Interviewer: Which surface does the binder cover? The target is the CRISPR type III-B/RAMP module-associated protein Cmr5 from an unclassified Paenibacillus, and the starting design is a 65-residue minibinder.

Target: MNSLEQQYAVKVLSCMNEVLNNEEKFMVDYGRLCHKFPYMVLTNGLRLTVAFYQGKGKKDKAYSIFIKDLGEVLDLTAWNEMMNKGVGPADYRMLTMRSLKAAAWFKRYAQTILQVDSDDDSTISTPELKDLQAPRATDGGA

Starting binder: FEEFYDDVVDLLNDFGVKFSPKERVEFIKLLLNGDFEKAIDLLRKVTSDEEFFREFREIIRRFPQ

Computed backbone of the complex, before any changes:
């Protein structure tokens, strides 16, 4: 009974096990990024979100490790090859859906394993755009 | 499995059952493998509340028939 979603739950669990070998500050930072990623994708799209995490990852390892872990869960060789090459619209939508499904497990485990909760209640309200600088395709339906 | 996982987490929170971080990973592995008897054995290390186990077995019964 290994559905794709169950495979993500298994792979993300392995990522969390590695995160637990780190200092508490890193675990908190990583957990916060798990919560942040899915609503950034829903607001700004996958490509911009991944680019943002990769850029921040140059100075903050929590960002770089999270985006690397997510890529491994999705069986991607490299994010840039999937994002910069002329990937068709259907393949891009599929990757976005897969990313969101995997990220839901990161968020679940961030809460239950790392004990890092989101400060805002994103299930009740739309994400607030307090630090967003590139709202291209989003309609601002916050 | 998603709904099952969420129900189990709600039950743990309702009864205040606490694991160490490594125990949480082990517990979730057992759930993913369907090894519910070993999951119960792990839970017995952190709680003896019979009502908790009754509800936990009910959640299992509803999911993995």
């Amino acid at each position: 009974m290994n559905s794709l979603e169950q495979q993500y739950a298994v792979k993300v669990l392995s990522c969390m096990n590695e995160v637990l070998n780190n200092e508490e500050k890193f675990m908190v930072d990583y957990g916060r990024l798990c919560h942040k990623f899915p609503y950034m994708v829903l607001t700004n799209g996958l490509r911009l979100t991944v680019a943002f995490y990769q850029g921040k990852g140059k100075k903050d390892k929590a960002y770089s490790i999270f985006i690397k872990d997510l890529g491994e869960v999705l069986d991607l060789t490299a994010w840039n090859e999937m994002m910069n090459k002329g990937v068709g619209p259907a393949d891009y939508r599929m990757l976005t859906m897969r990313s969101l499904k995997a990220a839901a497990w990161f968020k679940r485990y961030a809460q239950t394993i790392l004990q890092v909760d989101s400060d805002d209640d994103s299930t009740i309200s739309t994400p607030e755009l307090k630090d967003l600088q590139a709202p291209r395709a989003t309609d601002g339906g916050a | 499995f998603e709904e099952f996982y969420d129900d189990v987490v709600d039950l743990l929170n309702d009864f205040g059952v606490k694991f160490s971080p490594k125990e949480r990973v082990e517990f979730i592995k057992l759930l993913l493998n369907g090894d519910f008897e070993k999951a119960i054995d792990l839970l017995r290390k952190v709680t003896s509340d019979e009502e908790f186990f009754r509800e936990f077995r009910e959640i299992i019964r509803r999911f993995p028939q």

Designer: It covers a mostly helical patch, with target Gln6, Ala9, Val10, Leu13, Asn17 and Leu20 on one side and Trp105, Arg108, Tyr109, Thr112, Ile113 and Gln115 on the other. The binder meets it mainly through its first two helices. All structures and binding changes here are computational predictions, not observations.

Interviewer: Suppose Arg24Met were introduced into the binder's second helix. What would happen?

Designer: Binding would likely improve greatly. Arg24 touches target Ile113 and Gln115 and hydrogen-bonds to the Ile113 backbone. Methionine gives up that bond and lies against Thr112 and Ile113. Binder Pro21 also gains contact with Ile113 and Gln115, and binder Phe19 forms a backbone hydrogen bond with Gln115. A flexible, uncharged side chain probably suits this partly greasy spot and lets its neighbours settle closer. This candidate becomes the parent sequence, the best so far, on which further substitutions are made.

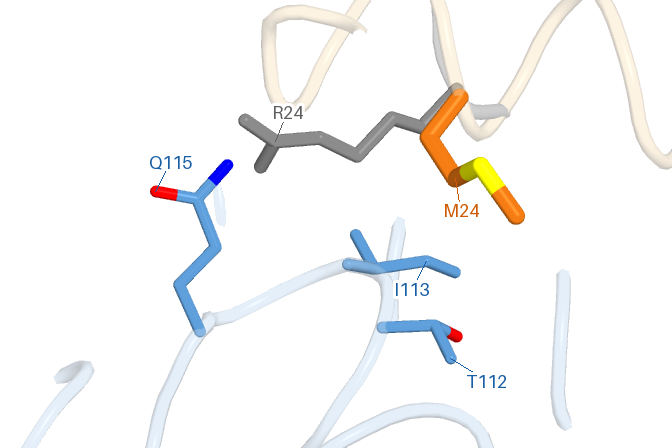
Arg24Met beside target Thr112, Ile113 and Gln115, with the old side chain gray, the new one orange and target residues blue. Only one of the repeated predictions is pictured each time, with dashes for its possible hydrogen bonds; only those that persist from model to model count as bonds in the text.

Interviewer: What is the impact of Phe1Val with Glu2Ala?

Designer: Predicted binding strength increases. At the binder's tip, Val1 keeps target Gln6 and Trp105 but loses Ala9. Ala2 still touches Trp105, shedding both glutamate's salt bridge to target Arg108 and its closeness to the like-charged target Glu5. Elsewhere, binder Lys22 reaches target Leu20, and binder Leu32 regains a backbone hydrogen bond to Gln6. Less repulsion or less bulk could explain the gain, but the substitutions come together. Both enter the parent sequence.

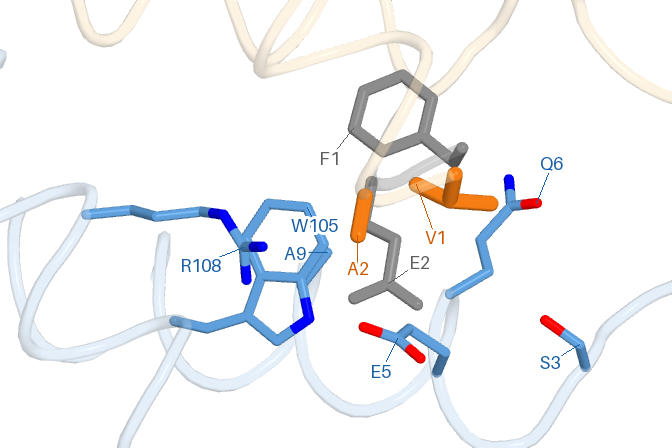
Phe1Val and Glu2Ala with target Glu5, Gln6, Ala9, Trp105 and Arg108.

Interviewer: Is the candidate with Ile28Leu and Leu32Ala a poorer binder than the parent sequence?

Designer: Yes, it is predicted to be far poorer. In the second helix, Leu28 keeps isoleucine's partners, target Leu13, Tyr109 and Ile113. Ala32 keeps the backbone bond but is too short to reach target Ala9 and Val10. Uncovering that hydrophobic patch is a plausible cost, though the new shape at 28 may also matter.

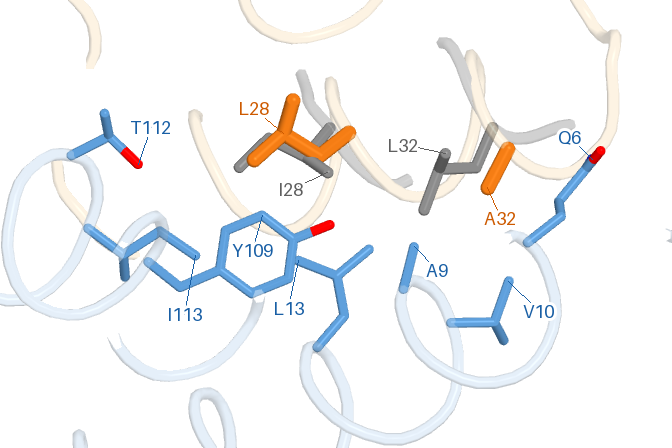
Ile28Leu and Leu32Ala with target Gln6, Ala9, Val10, Leu13, Tyr109 and Ile113.

Interviewer: What would Arg44Lys do?

Designer: Probably little at all. This third-helix position keeps its positive charge, and neither side chain makes lasting contact with the target. The parent sequence stays.

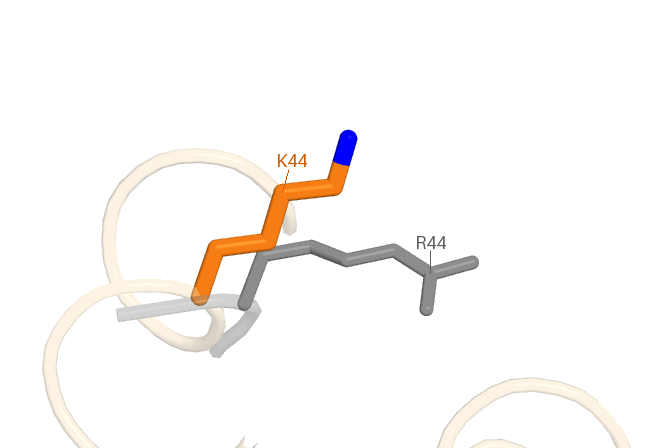
Arg44Lys, with no target residue near enough to draw.

Interviewer: How do Ala2Leu and Leu32Phe affect binding?

Designer: Its predicted strength decreases. Leu2 adds target Arg108 to its Trp105 contact, and Phe32 adds Trp105 while keeping leucine's partners. Touching more of the target need not mean fitting it better, and either larger side chain might crowd the area around Trp105.

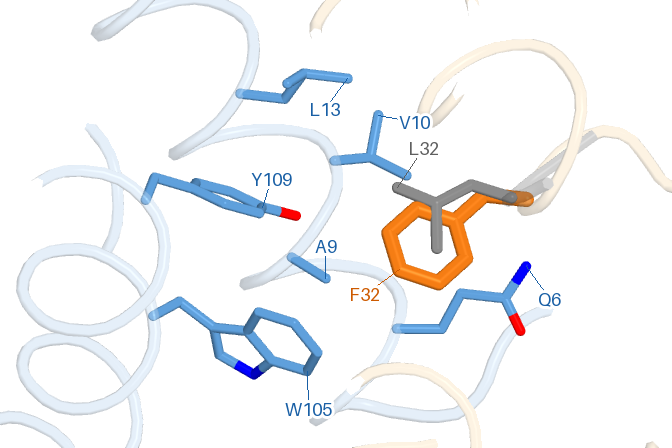
Leu32Phe with target Gln6, Ala9, Val10 and Trp105.

Interviewer: Does Tyr5Trp with Val25Leu make a poorer binder?

Designer: Yes, according to the model. In the first helix, Trp5 still meets target Trp105, Arg108 and Tyr109, but tyrosine's hydrogen bond to Thr112 becomes a simple contact. In the second, Val25 touches target Leu13, Asn17 and Ile113, whereas Leu25 leaves Leu13 and reaches Met16 and Leu20. Binder Pro21, Lys22 and Leu32 each lose an interaction too, suggesting that added bulk shifts the helix. Neither substitution can be singled out.

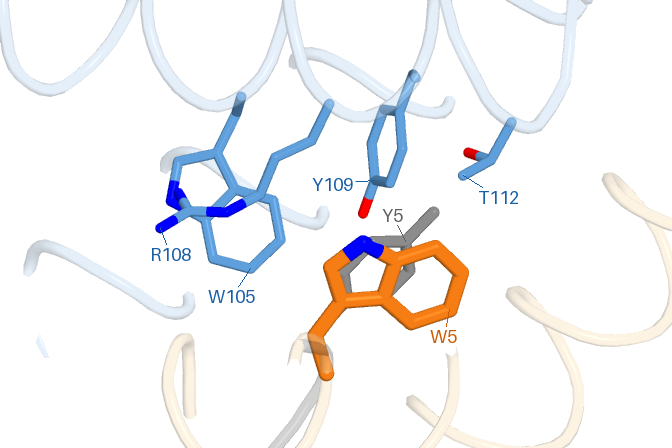
Tyr5Trp with target Trp105, Arg108, Tyr109 and Thr112.

Interviewer: Suppose the binder carried Asp35Glu.

Designer: Binding would probably stay much the same. This loop residue remains acidic and has no stable target partner at either length.

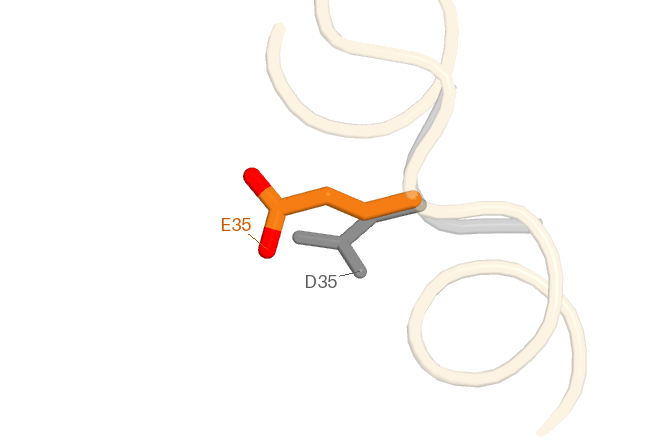
Asp35Glu, with no target residue in drawing range.

Interviewer: What is the effect of Asp6Ile?

Designer: Predicted binding weakens. Asp6, in the first helix, forms a salt bridge with target Arg108. Isoleucine only grazes that arginine and cannot balance its charge, which likely explains the decline. Binder Met24 also loses target Thr112.

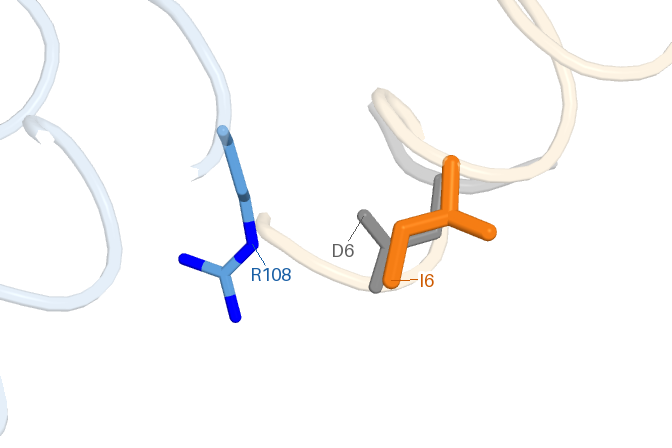
Asp6Ile beside target Arg108.

Interviewer: Is the Lys29Ser and Glu55Lys candidate poorer than the parent sequence?

Designer: No, it is modelled as equivalent. Lys29, in the second helix, rests on target Leu13, which serine hardly reaches, so that contact seems dispensable. Position 55, in the fourth helix, does not engage the target with either charge. Neither substitution is kept.

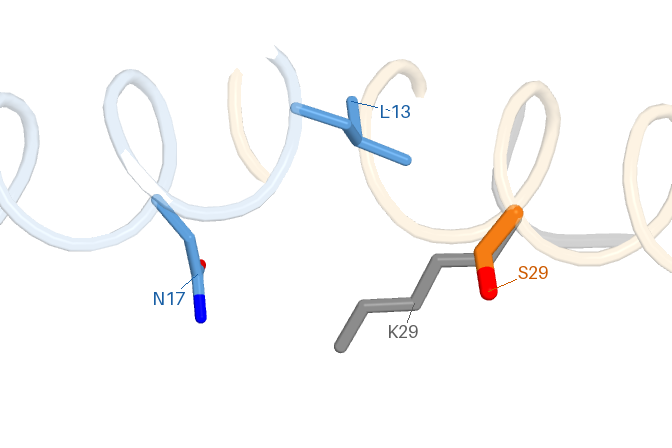
Lys29Ser near target Leu13 and Asn17.

Interviewer: What if Val9Ile accompanied Glu55Lys?

Designer: Little change is expected. In the first helix, isoleucine meets target Thr112 just as valine does, so its extra carbon finds no new partner. Binder Met24 loses Thr112, and Lys55 again makes no steady contact. The parent sequence stands.

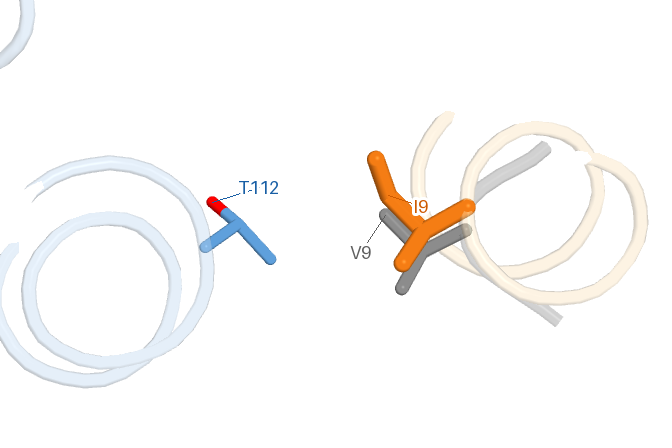
Val9Ile beside target Thr112.

Interviewer: What impact do Ser48Gly and Phe53Leu have?

Designer: Predicted binding is essentially unaffected. These loop and fourth-helix positions lie outside the interface before and after. Binder Ala2 picks up target Glu5 without evident benefit, and the pair is not carried forward.

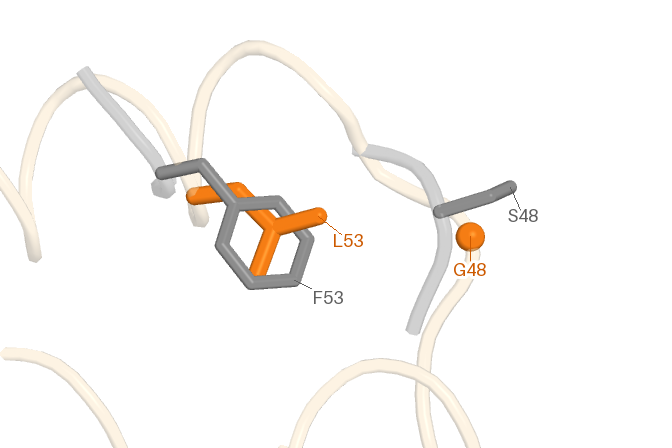
Ser48Gly and Phe53Leu, with no target residue close enough to show.

Interviewer: Is the candidate with Val25Asp and Phe63Asn a poorer binder?

Designer: Yes, far poorer in the prediction, and it cannot be placed reliably on the target, so its contacts are unknown. Aspartate would put a charge where valine nestles against target Leu13 and Ile113, a likely penalty. Phe63, in the binder's tail, has no steady target contact, but replacing it could affect the binder's own fold.

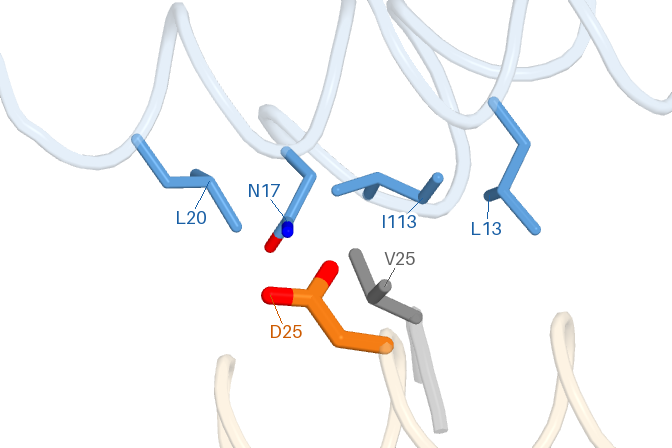
Val25Asp laid onto the parent sequence's pose, with target Leu13, Asn17, Leu20 and Ile113.

Interviewer: What would happen with Lys22Leu?

Designer: Probably very little. Lysine's long chain, early in the second helix, leans on target Leu20, while leucine only brushes it. This edge contact appears to matter little, and Lys22 stays.

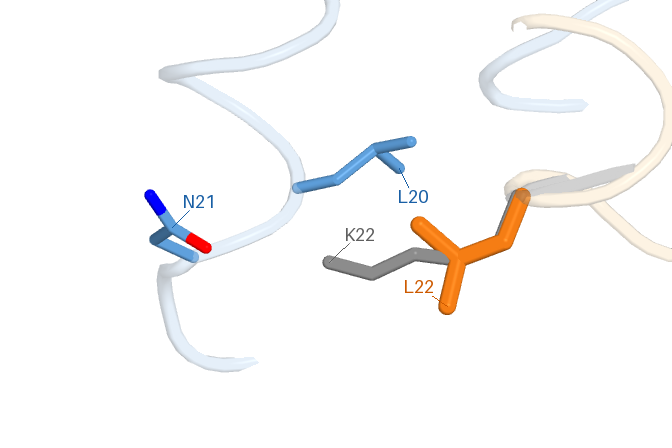
Lys22Leu near target Leu20 and Asn21.

Interviewer: What is the impact of Ala2Leu alone?

Designer: Computed binding strength decreases. Leucine again touches target Arg108 as well as Trp105, where alanine touches only Trp105. Since alanine also features in the gain over glutamate, a small side chain seems to suit this spot. Leu2 could therefore account for the earlier decline with Leu32Phe, leaving phenylalanine's own effect unresolved.

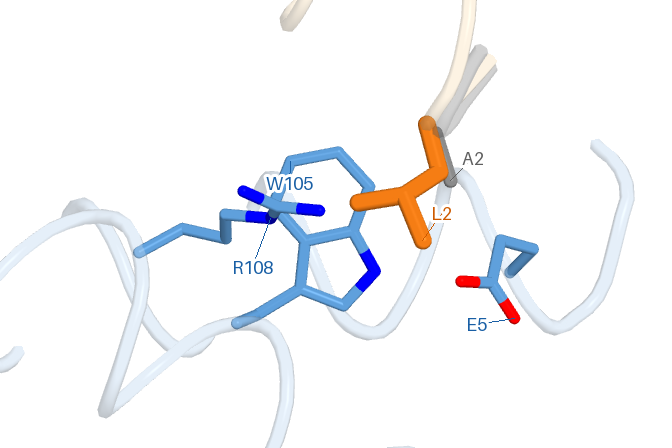
Ala2Leu with target Glu5, Trp105 and Arg108.

Interviewer: Does Val1Phe with Lys29Ala give a poorer binder?

Designer: Yes, it is expected to bind less well. Phe1 keeps target Trp105 but trades Gln6 for Ala9. Ala29 scarcely reaches target Leu13, and binder Lys22 loses Leu20. Because serine is tolerated at 29, the restored ring is the likelier cause, though it is not isolated.

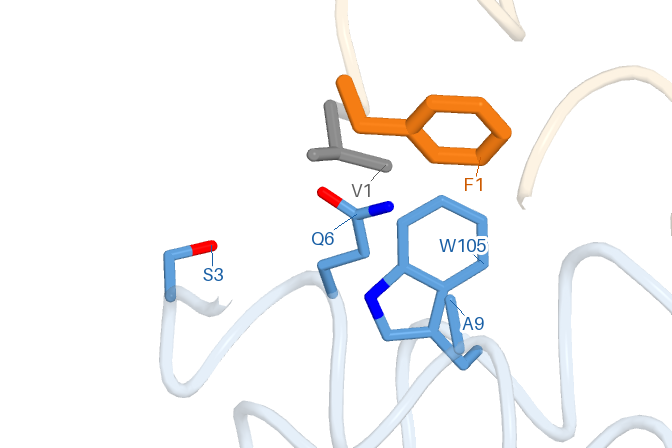
Val1Phe with target Ser3, Gln6, Ala9 and Trp105.

Interviewer: Suppose Asp6Trp and Val25Leu were introduced together.

Designer: Binding would probably weaken greatly. Trp6 lies against target Arg108 and Thr112 but forfeits the salt bridge, and binder Tyr5 loses Arg108. Leu25 again moves off target Leu13 toward Met16 and Leu20, while binder Pro21 loses Ile113 and Lys22 loses Leu20. Both changes echo earlier declines, so both may contribute.

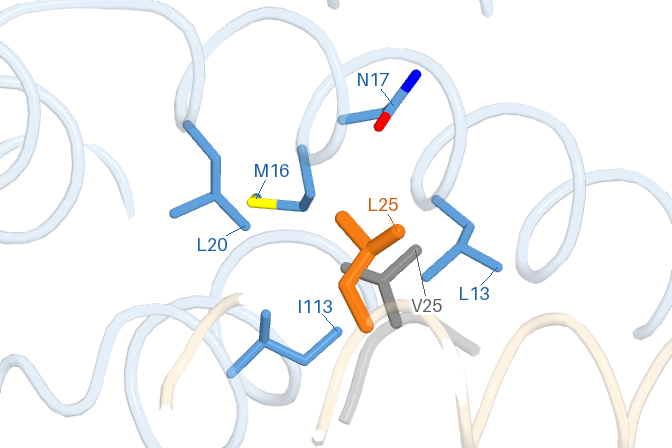
Val25Leu with target Leu13, Met16, Asn17, Leu20 and Ile113.

Interviewer: Which design is best overall?

Designer: The one carrying Phe1Val, Glu2Ala and Arg24Met. It is predicted to bind far better than the starting design, with a confidently modelled interface.

Final binder: VAEFYDDVVDLLNDFGVKFSPKEMVEFIKLLLNGDFEKAIDLLRKVTSDEEFFREFREIIRRFPQ

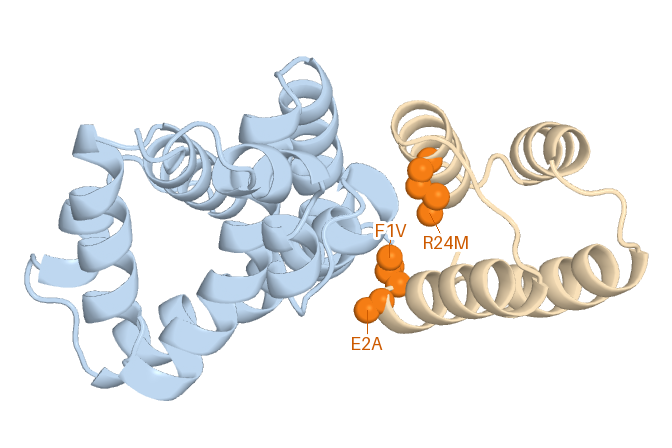
The final complex, with the target pale blue, the binder pale orange and side chains that differ from the start as orange spheres.

Interviewer: What does this target want from a binder?

Designer: The predictions favor a hydrophobic face on the binder's second helix: Met24 against target Thr112 and Ile113, compact Val25 and Ile28 against Leu13 and Ile113, and Leu32 covering Ala9 and Val10. On the first helix they favor acidic Asp6 opposite target Arg108, and Tyr5 lying along Trp105 and Tyr109 with its hydrogen bond to Thr112. Small residues suit binder positions 1 and 2, beside Trp105. The support is most direct at 2, 6 and 24, since the other preferences rest on paired substitutions.

They disfavor bulk at the binder's tip, loss of the Asp6 salt bridge and, less certainly, a charged or longer residue at 25 or a shortened one at 32. Binder positions 9, 22 and 29 allow some variation, and the substitutions away from the interface bring no predicted gain.